Researcher: The target is the OCT domain of the GTPase Obg from Renibacterium salmoninarum: PRAVNRKEFTIRPEERNLEPLFRVLGAKPVRWVKQTDFTNEEAIGYLAERLNKLGVEDGLFKKGAKPGDTVVIGEDGENAVVFDWEP

The starting design is a 93-residue minibinder: SSEDRPKIFQVQEGNKLFIILQFKKRALRRRGISEEELLARLKDFASSLGVPPENVELKNNPGSKVYIVTVIITEPVSEEKIKEALERYPFFR

The two are predicted to dock like this:
Amino acid sequence: PRAVNRKEFTIRPEERNLEPLFRVLGAKPVRWVKQTDFTNEEAIGYLAERLNKLGVEDGLFKKGAKPGDTVVIGEDGENAVVFDWEP
Amino acid sequence: SSEDRPKIFQVQEGNKLFIILQFKKRALRRRGISEEELLARLKDFASSLGVPPENVELKNNPGSKVYIVTVIITEPVSEEKIKEALERYPFFR
Repeated sequence: PRAVNRKEFTIRPEERNLEPLFRVLGAKPVRWVKQTDFTNEEAIGYLAERLNKLGVEDGLFKKGAKPGDTVVIGEDGENAVVFDWEP
Repeated sequence: SSEDRPKIFQVQEGNKLFIILQFKKRALRRRGISEEELLARLKDFASSLGVPPENVELKNNPGSKVYIVTVIITEPVSEEKIKEALERYPFFR
């Protein structure tokens, strides 16, 4: 399928201050985060659903992420979101 | 209990950092913690980071299962200090 030749997102395992984190990058995840009102519980649920349908949850598992690990969506110095992953 | 733990998001927007905490209303009721007490405790948390109380906001939508507290950080605070403050707060157990 054509989607295999275009990366929707990447997950970059990183280490910061000797602690692991997983950085999610990609035009869609970054745009969706920027569009999300994090003071709205339903909006957060919708964001999570869209990210997981895109394959982010599966990707995190494949990269070795575990419940409670830090996930960052976006690059440092941009509108990034940091949270503890709860699959 | 993980059910009693708030969900926490750190959202960077320009030069501001928003710490957004979602507390389950049912969990707070079981502990006897009122909306007013929750706000007061989160203002104390913010103060430990050097954040003034006016930068702490509580949102209570009647149909929602959560209170949402937002701590707006406009002056730089280290990631380590934020992590330490979050780990020390009793609400997270």

How does it sit?

Modeller: All structures and outcomes here are computed predictions, not measurements. The binder's first strand pairs with a target strand, its Gln10 and Gln12 making backbone hydrogen bonds to target Val82 and Ala80. Binder Phe9, Val11 and Ile20 gather around target Phe38. From the binder's third helix, Glu79 and Lys83 form salt bridges with target Arg16 and Glu19. This design is our first reference, the one a candidate has to beat.

Researcher: Binder Phe9 lies against target Phe38, Ile44 and Phe83. How would you rate Phe9 to Arg together with Gln12 to Val?

Modeller: Most likely neutral for predicted binding, so the reference stays. Arg9 loses target Phe83 but still meets Phe38 and Ile44, perhaps through its long hydrocarbon stem. Val12 keeps the backbone pairing.

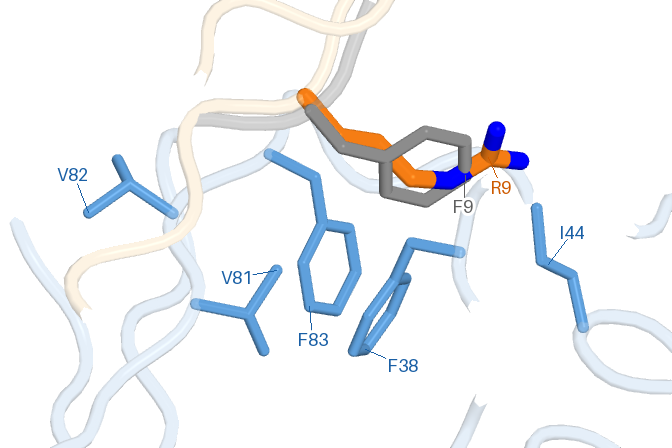
Binder Phe9 to Arg near target Phe38, Ile44 and Phe83, with the old side chain gray, the new one orange and target residues blue. Dashes in these pictures mark polar contacts in a single prediction; the discussion ignores those that don't recur across predictions.

Researcher: Binder Gln10 pairs with target Val82, while Ile20, Val66 and Ile68 rest on target Phe38, Glu41 and Thr39 respectively. How do Gln10 to Phe, Ile20 to Leu, Val66 to Ser and Ile68 to Thr change binding?

Modeller: They erode predicted binding and are dropped. Phe10 adds packing against target Val82 and Leu20 reaches target Thr39, but Ser66 trades packing for a backbone hydrogen bond and Thr68 only grazes the surface. Binder Phe9 also loses target Phe38. Thinner nonpolar contact may be the cause, though no mutation is isolated.

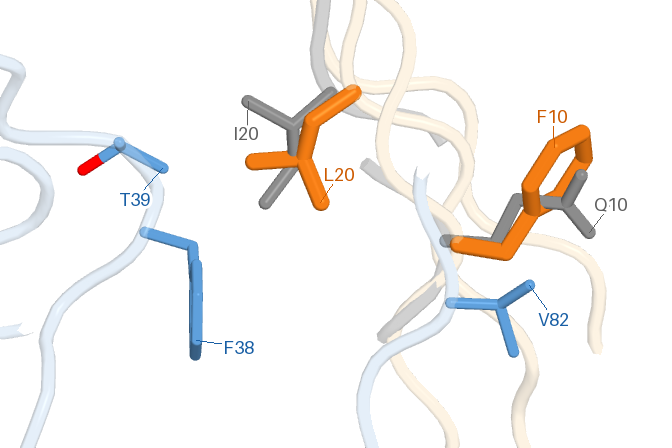
Binder Gln10 to Phe and Ile20 to Leu, with target Phe38, Thr39 and Val82.

Researcher: On the binder's second strand, Gln22 just brushes target Phe38, Glu41 and Ile44. What does Gln22 to His do?

Modeller: It strengthens predicted binding, and this candidate becomes the reference. His22 hydrogen-bonds to the backbone of target Phe38. The rigid ring probably holds a polar group in place better than flexible glutamine does.

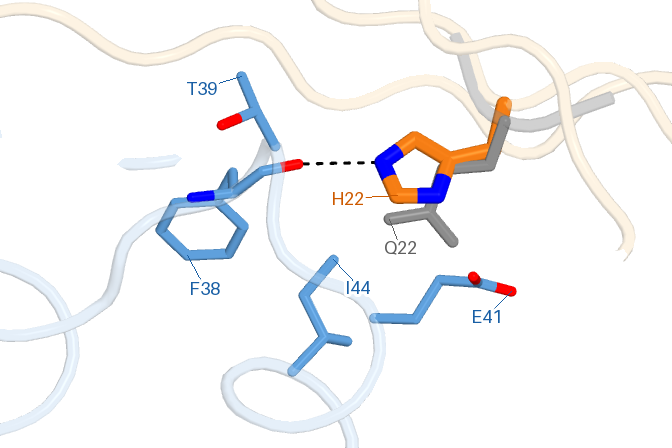
Binder Gln22 to His among target Phe38, Thr39, Glu41 and Ile44.

Researcher: Lys65, in a binder loop, hardly reaches target Glu41. How does Lys65 to Tyr rate?

Modeller: Neutral, the predictions suggest, and Lys65 stays. Tyrosine makes equally faint contact, so the position seems peripheral.

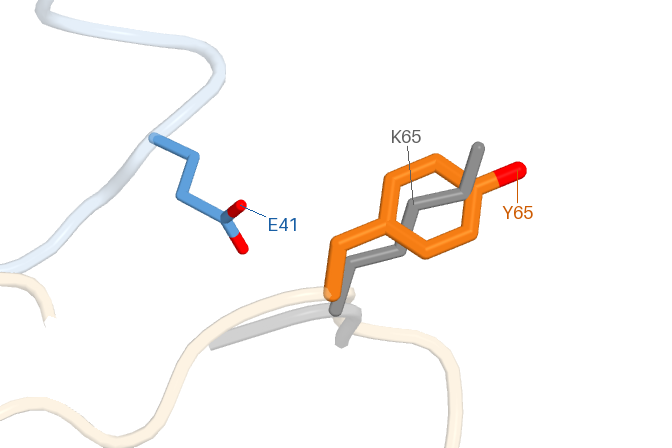
Binder Lys65 to Tyr beside target Glu41.

Researcher: Binder loop residue Gly14 makes a backbone hydrogen bond to target Asn79. Binder Glu79 bridges to target Arg16 but now lies near target Asp76. Briefly, how do Gly14 to Leu and Glu79 to Asp change binding?

Modeller: They boost modelled binding, and both enter the reference. Leu14 has no lasting target contact. The shorter Asp79 keeps the salt bridge without crowding the negative charge of target Asp76. Reduced repulsion is a plausible reason, but the mutations come together, so neither can take the credit.

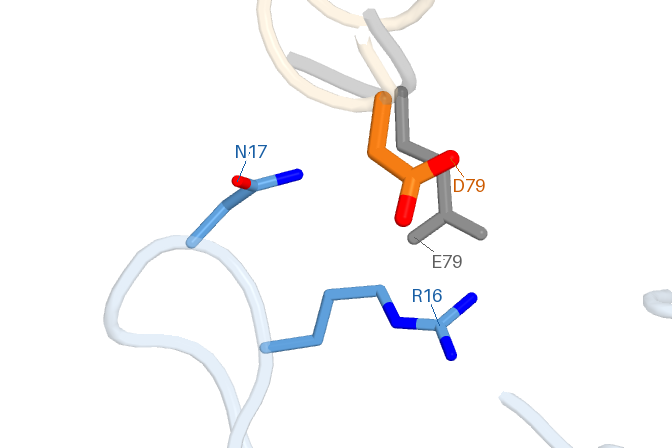
Binder Glu79 to Asp, with target Arg16 and Asn17.

Researcher: In this reference, binder Lys7 forms a salt bridge with target Glu86, Gln12 lies on target Ala80, Glu13 skims target Asn79, and Ile68 meets target Thr39. What do Lys7 to Leu, Gln12 to Arg, Glu13 to Asn and Ile68 to Thr do?

Modeller: They slightly weaken predicted binding, so the reference stands. Leu7 cannot form the salt bridge, and Arg12 keeps the strand pairing but loses its packing. Asn13 and Thr68 touch much what their predecessors do. The missing charge pair may contribute.

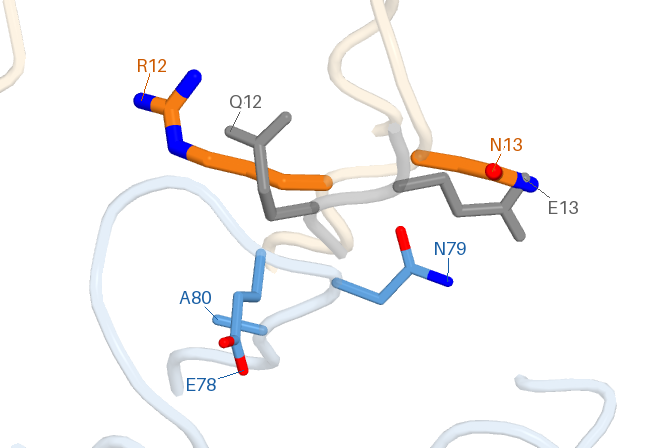
Binder Gln12 to Arg and Glu13 to Asn, near target Glu78, Asn79 and Ala80.

Researcher: Binder Ser2 and Asp4 have no stable target partners, whereas Lys7 holds target Glu86 and His22 holds target Phe38. Rate Ser2 to Ala, Asp4 to Glu, Lys7 to Gln and His22 to Gln.

Modeller: Most likely harmful to computed binding, and none is kept. Ala2 and Glu4 offer little or no contact, Gln7 loses the salt bridge, and Gln22 loses the hydrogen bond. Undoing the histidine, which helps on its own, probably explains part of the decline.

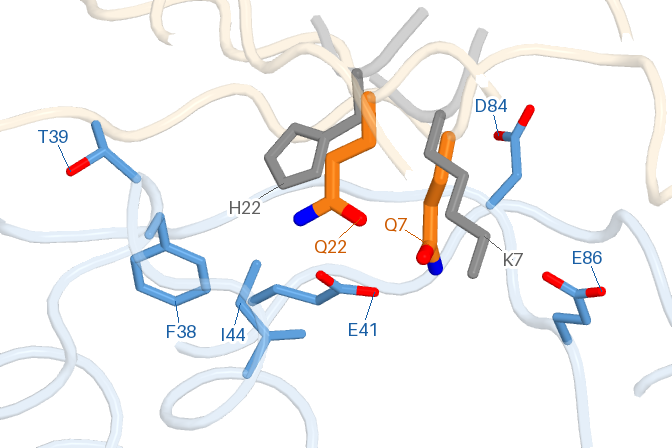
Binder His22 to Gln and Lys7 to Gln, with target Phe38, Glu41, Ile44, Asp84 and Glu86.

Researcher: Binder Lys7 pairs with target Glu86, and Phe92 sits in a loop with no settled target contact. How do Lys7 to Arg and Phe92 to Asn alter binding?

Modeller: They leave predicted binding as it is, and the reference too. Arg7 preserves the salt bridge, suggesting that either positive side chain serves. Asn92 stays unengaged.

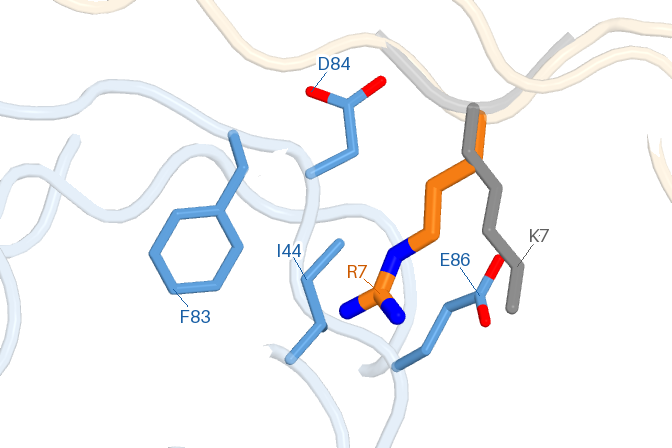
Binder Lys7 to Arg near target Ile44, Phe83, Asp84 and Glu86.

Researcher: Binder Glu80 leans on target Asn17, while binder Arg31, Ser47 and Ile73 lack persistent target contacts. What comes of Arg31 to Lys, Ser47 to Ala, Ile73 to Ala and Glu80 to Lys?

Modeller: Nothing notable; modelled binding holds steady and we keep the reference. Lys80 still meets target Asn17, a neutral partner that may accept either charge. Binder Arg5 and Arg93 gain salt bridges to target Glu86 and Asp84, without evident benefit.

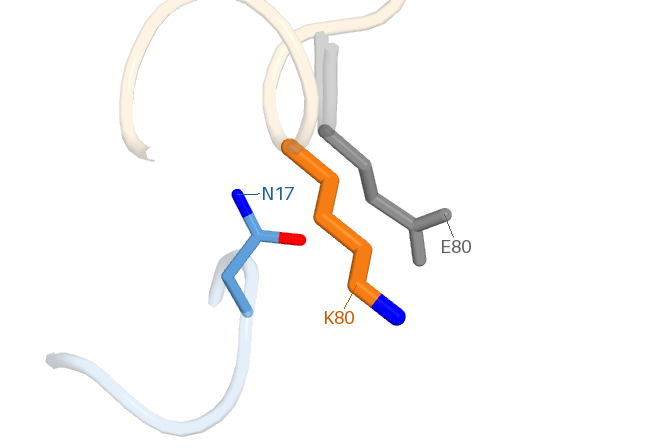
Binder Glu80 to Lys beside target Asn17.

Researcher: With binder Gln12 paired to target Ala80 and Glu13 just reaching target Asn79, how would you rate Gln12 to Trp plus Glu13 to Asn?

Modeller: Probably neutral, going by the predictions, so neither is adopted. Asn13 gains a hydrogen bond to target Asn79, and Trp12 retains the pairing. Position 12 appears to work mainly through its backbone.

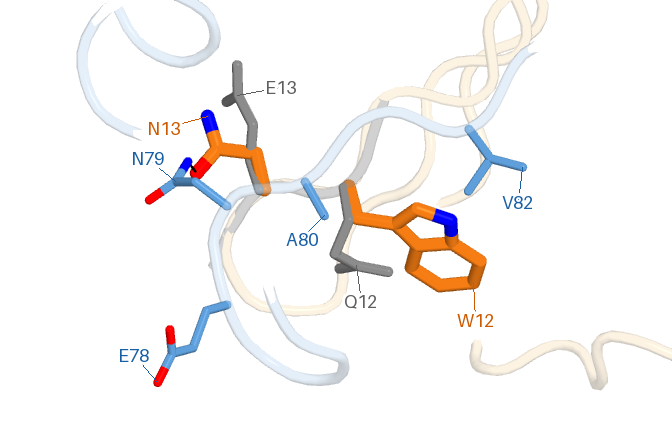
Binder Gln12 to Trp and Glu13 to Asn, with target Glu78, Asn79, Ala80 and Val82.

Researcher: Binder Ile20 presses against target Phe38 and Thr39, and Val66, on the binder's fourth strand, against target Glu41. How do Ile20 to Gln and Val66 to Asn change binding?

Modeller: They erode predicted binding severely, and the reference remains. Gln20 still touches target Phe38 but loses Thr39, while Asn66 adds hydrogen bonds to target Glu41. Polar amides are costly to take out of water, and the new bonds may not repay that cost. Either mutation, or both, could be responsible.

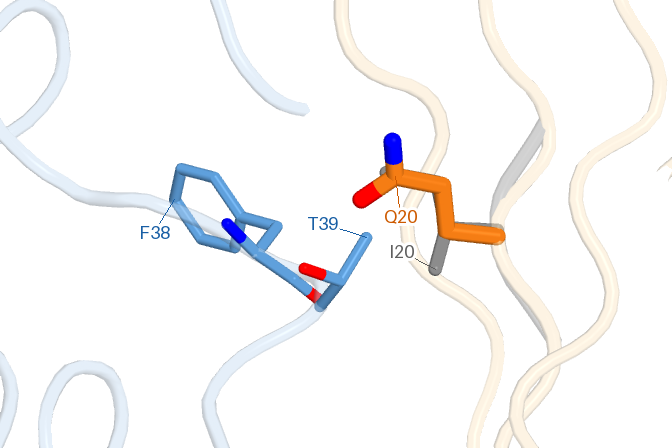
Binder Ile20 to Gln beside target Phe38 and Thr39.

Researcher: Binder His22 bonds to the backbone of target Phe38, and binder Asp79 bridges to target Arg16. What do His22 to Phe and Asp79 to Asn do?

Modeller: They weaken computed binding and are set aside. Phe22 lies against target Glu41 and Ile44 but cannot make histidine's hydrogen bond, and uncharged Asn79 scarcely meets target Arg16. Both losses plausibly matter, in unknown shares.

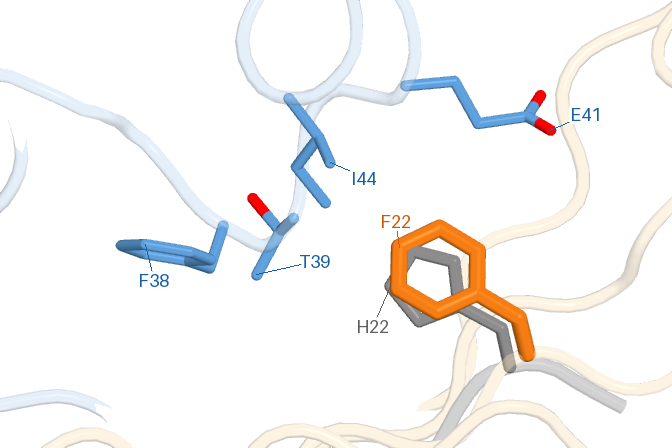
Binder His22 to Phe among target Phe38, Thr39, Glu41 and Ile44.

Researcher: Binder Gln12 rests on target Ala80, and Leu14 has no regular target partner. Rate Gln12 to Glu with Leu14 to Lys.

Modeller: The expected effect is neutral, so the reference is unchanged. Glu12 gains hydrogen bonds to the target backbone from Gly77 to Ala80, but it also approaches negatively charged target Asp76, and these effects may cancel. Lys14 merely brushes target Asn79.

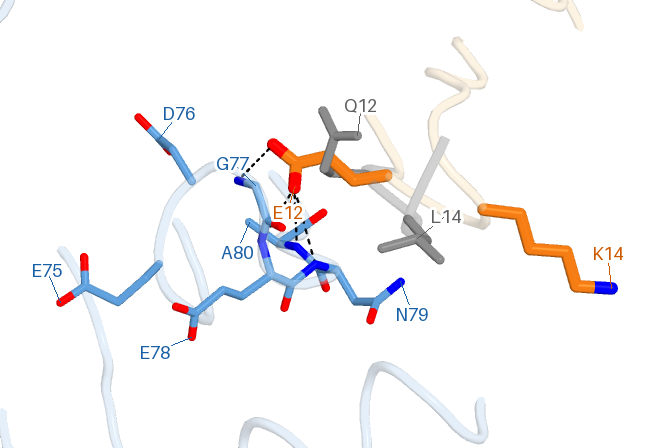
Binder Gln12 to Glu and Leu14 to Lys, along target Glu75 through Ala80.

Researcher: Binder Ile68 sits on target Thr39. Binder Lys81 and Leu86, in the third helix, make no sustained target contact, nor does Phe92. What do Ile68 to Val, Lys81 to Arg, Leu86 to Phe and Phe92 to Asn do?

Modeller: They slightly strengthen predicted binding, and all join the reference. The smaller Val68 stays on target Thr39, which binder His22 now also touches, while binder Lys59 loses its bond to that residue's backbone. The other new side chains remain off the target. These contacts do not clearly explain the gain.

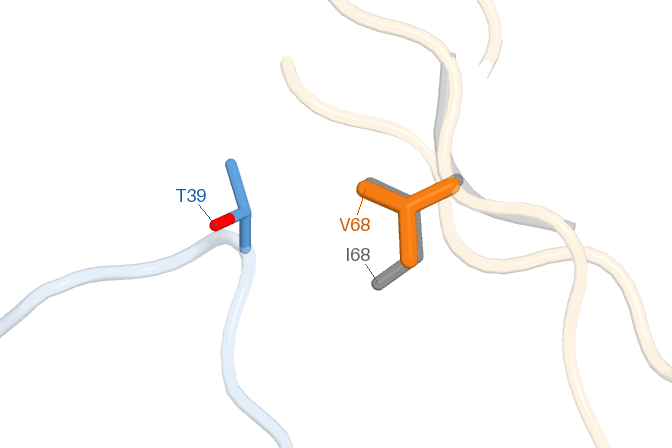
Binder Ile68 to Val beside target Thr39.

Researcher: Which design is best overall?

Modeller: That latest reference: SSEDRPKIFQVQELNKLFIILHFKKRALRRRGISEEELLARLKDFASSLGVPPENVELKNNPGSKVYVVTVIITEPVSDERIKEAFERYPFNR

It carries Gly14 to Leu, Gln22 to His, Ile68 to Val, Glu79 to Asp, Lys81 to Arg, Leu86 to Phe and Phe92 to Asn. Its predicted binding is far better than the starting design's, and its interface is modelled with confidence.

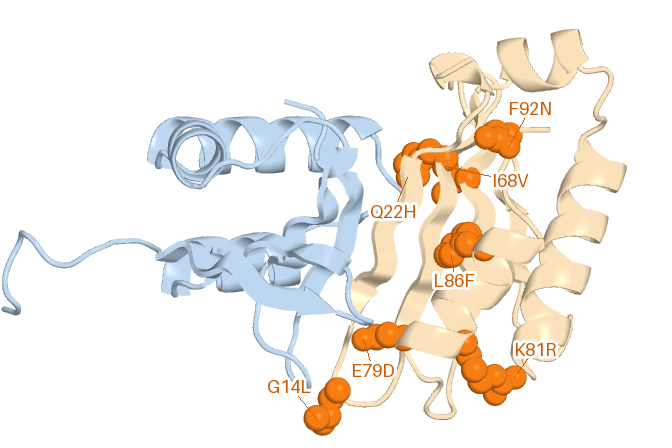
The whole final complex, with the target pale blue, the binder pale orange and side chains that differ from the start as orange spheres.

Researcher: So what does this target want from a binder?

Modeller: The predictions favor backbone pairing from binder positions 10 and 12 to target Val82 and Ala80, with considerable side-chain freedom at 12. Around target Phe38, Thr39 and Glu41, they favor nonpolar packing from binder Phe9, Val11, Ile20, Val66 and Val68, although arginine is tolerated at 9. The clearest single gain is binder His22, bonding to the backbone of target Phe38.

They also favor complementary charges: binder Asp79 against target Arg16, and lysine or arginine at binder position 7 near target Glu86. Binder Lys83 and Lys59 keep their links to target Glu19 and Thr39, but neither is varied. On the evidence of combined mutations, they argue against polar replacements at binder positions 20, 66 and 68, and against removing the charge at 7 or 79. Extra hydrogen bonds or salt bridges alone do not guarantee better predicted binding.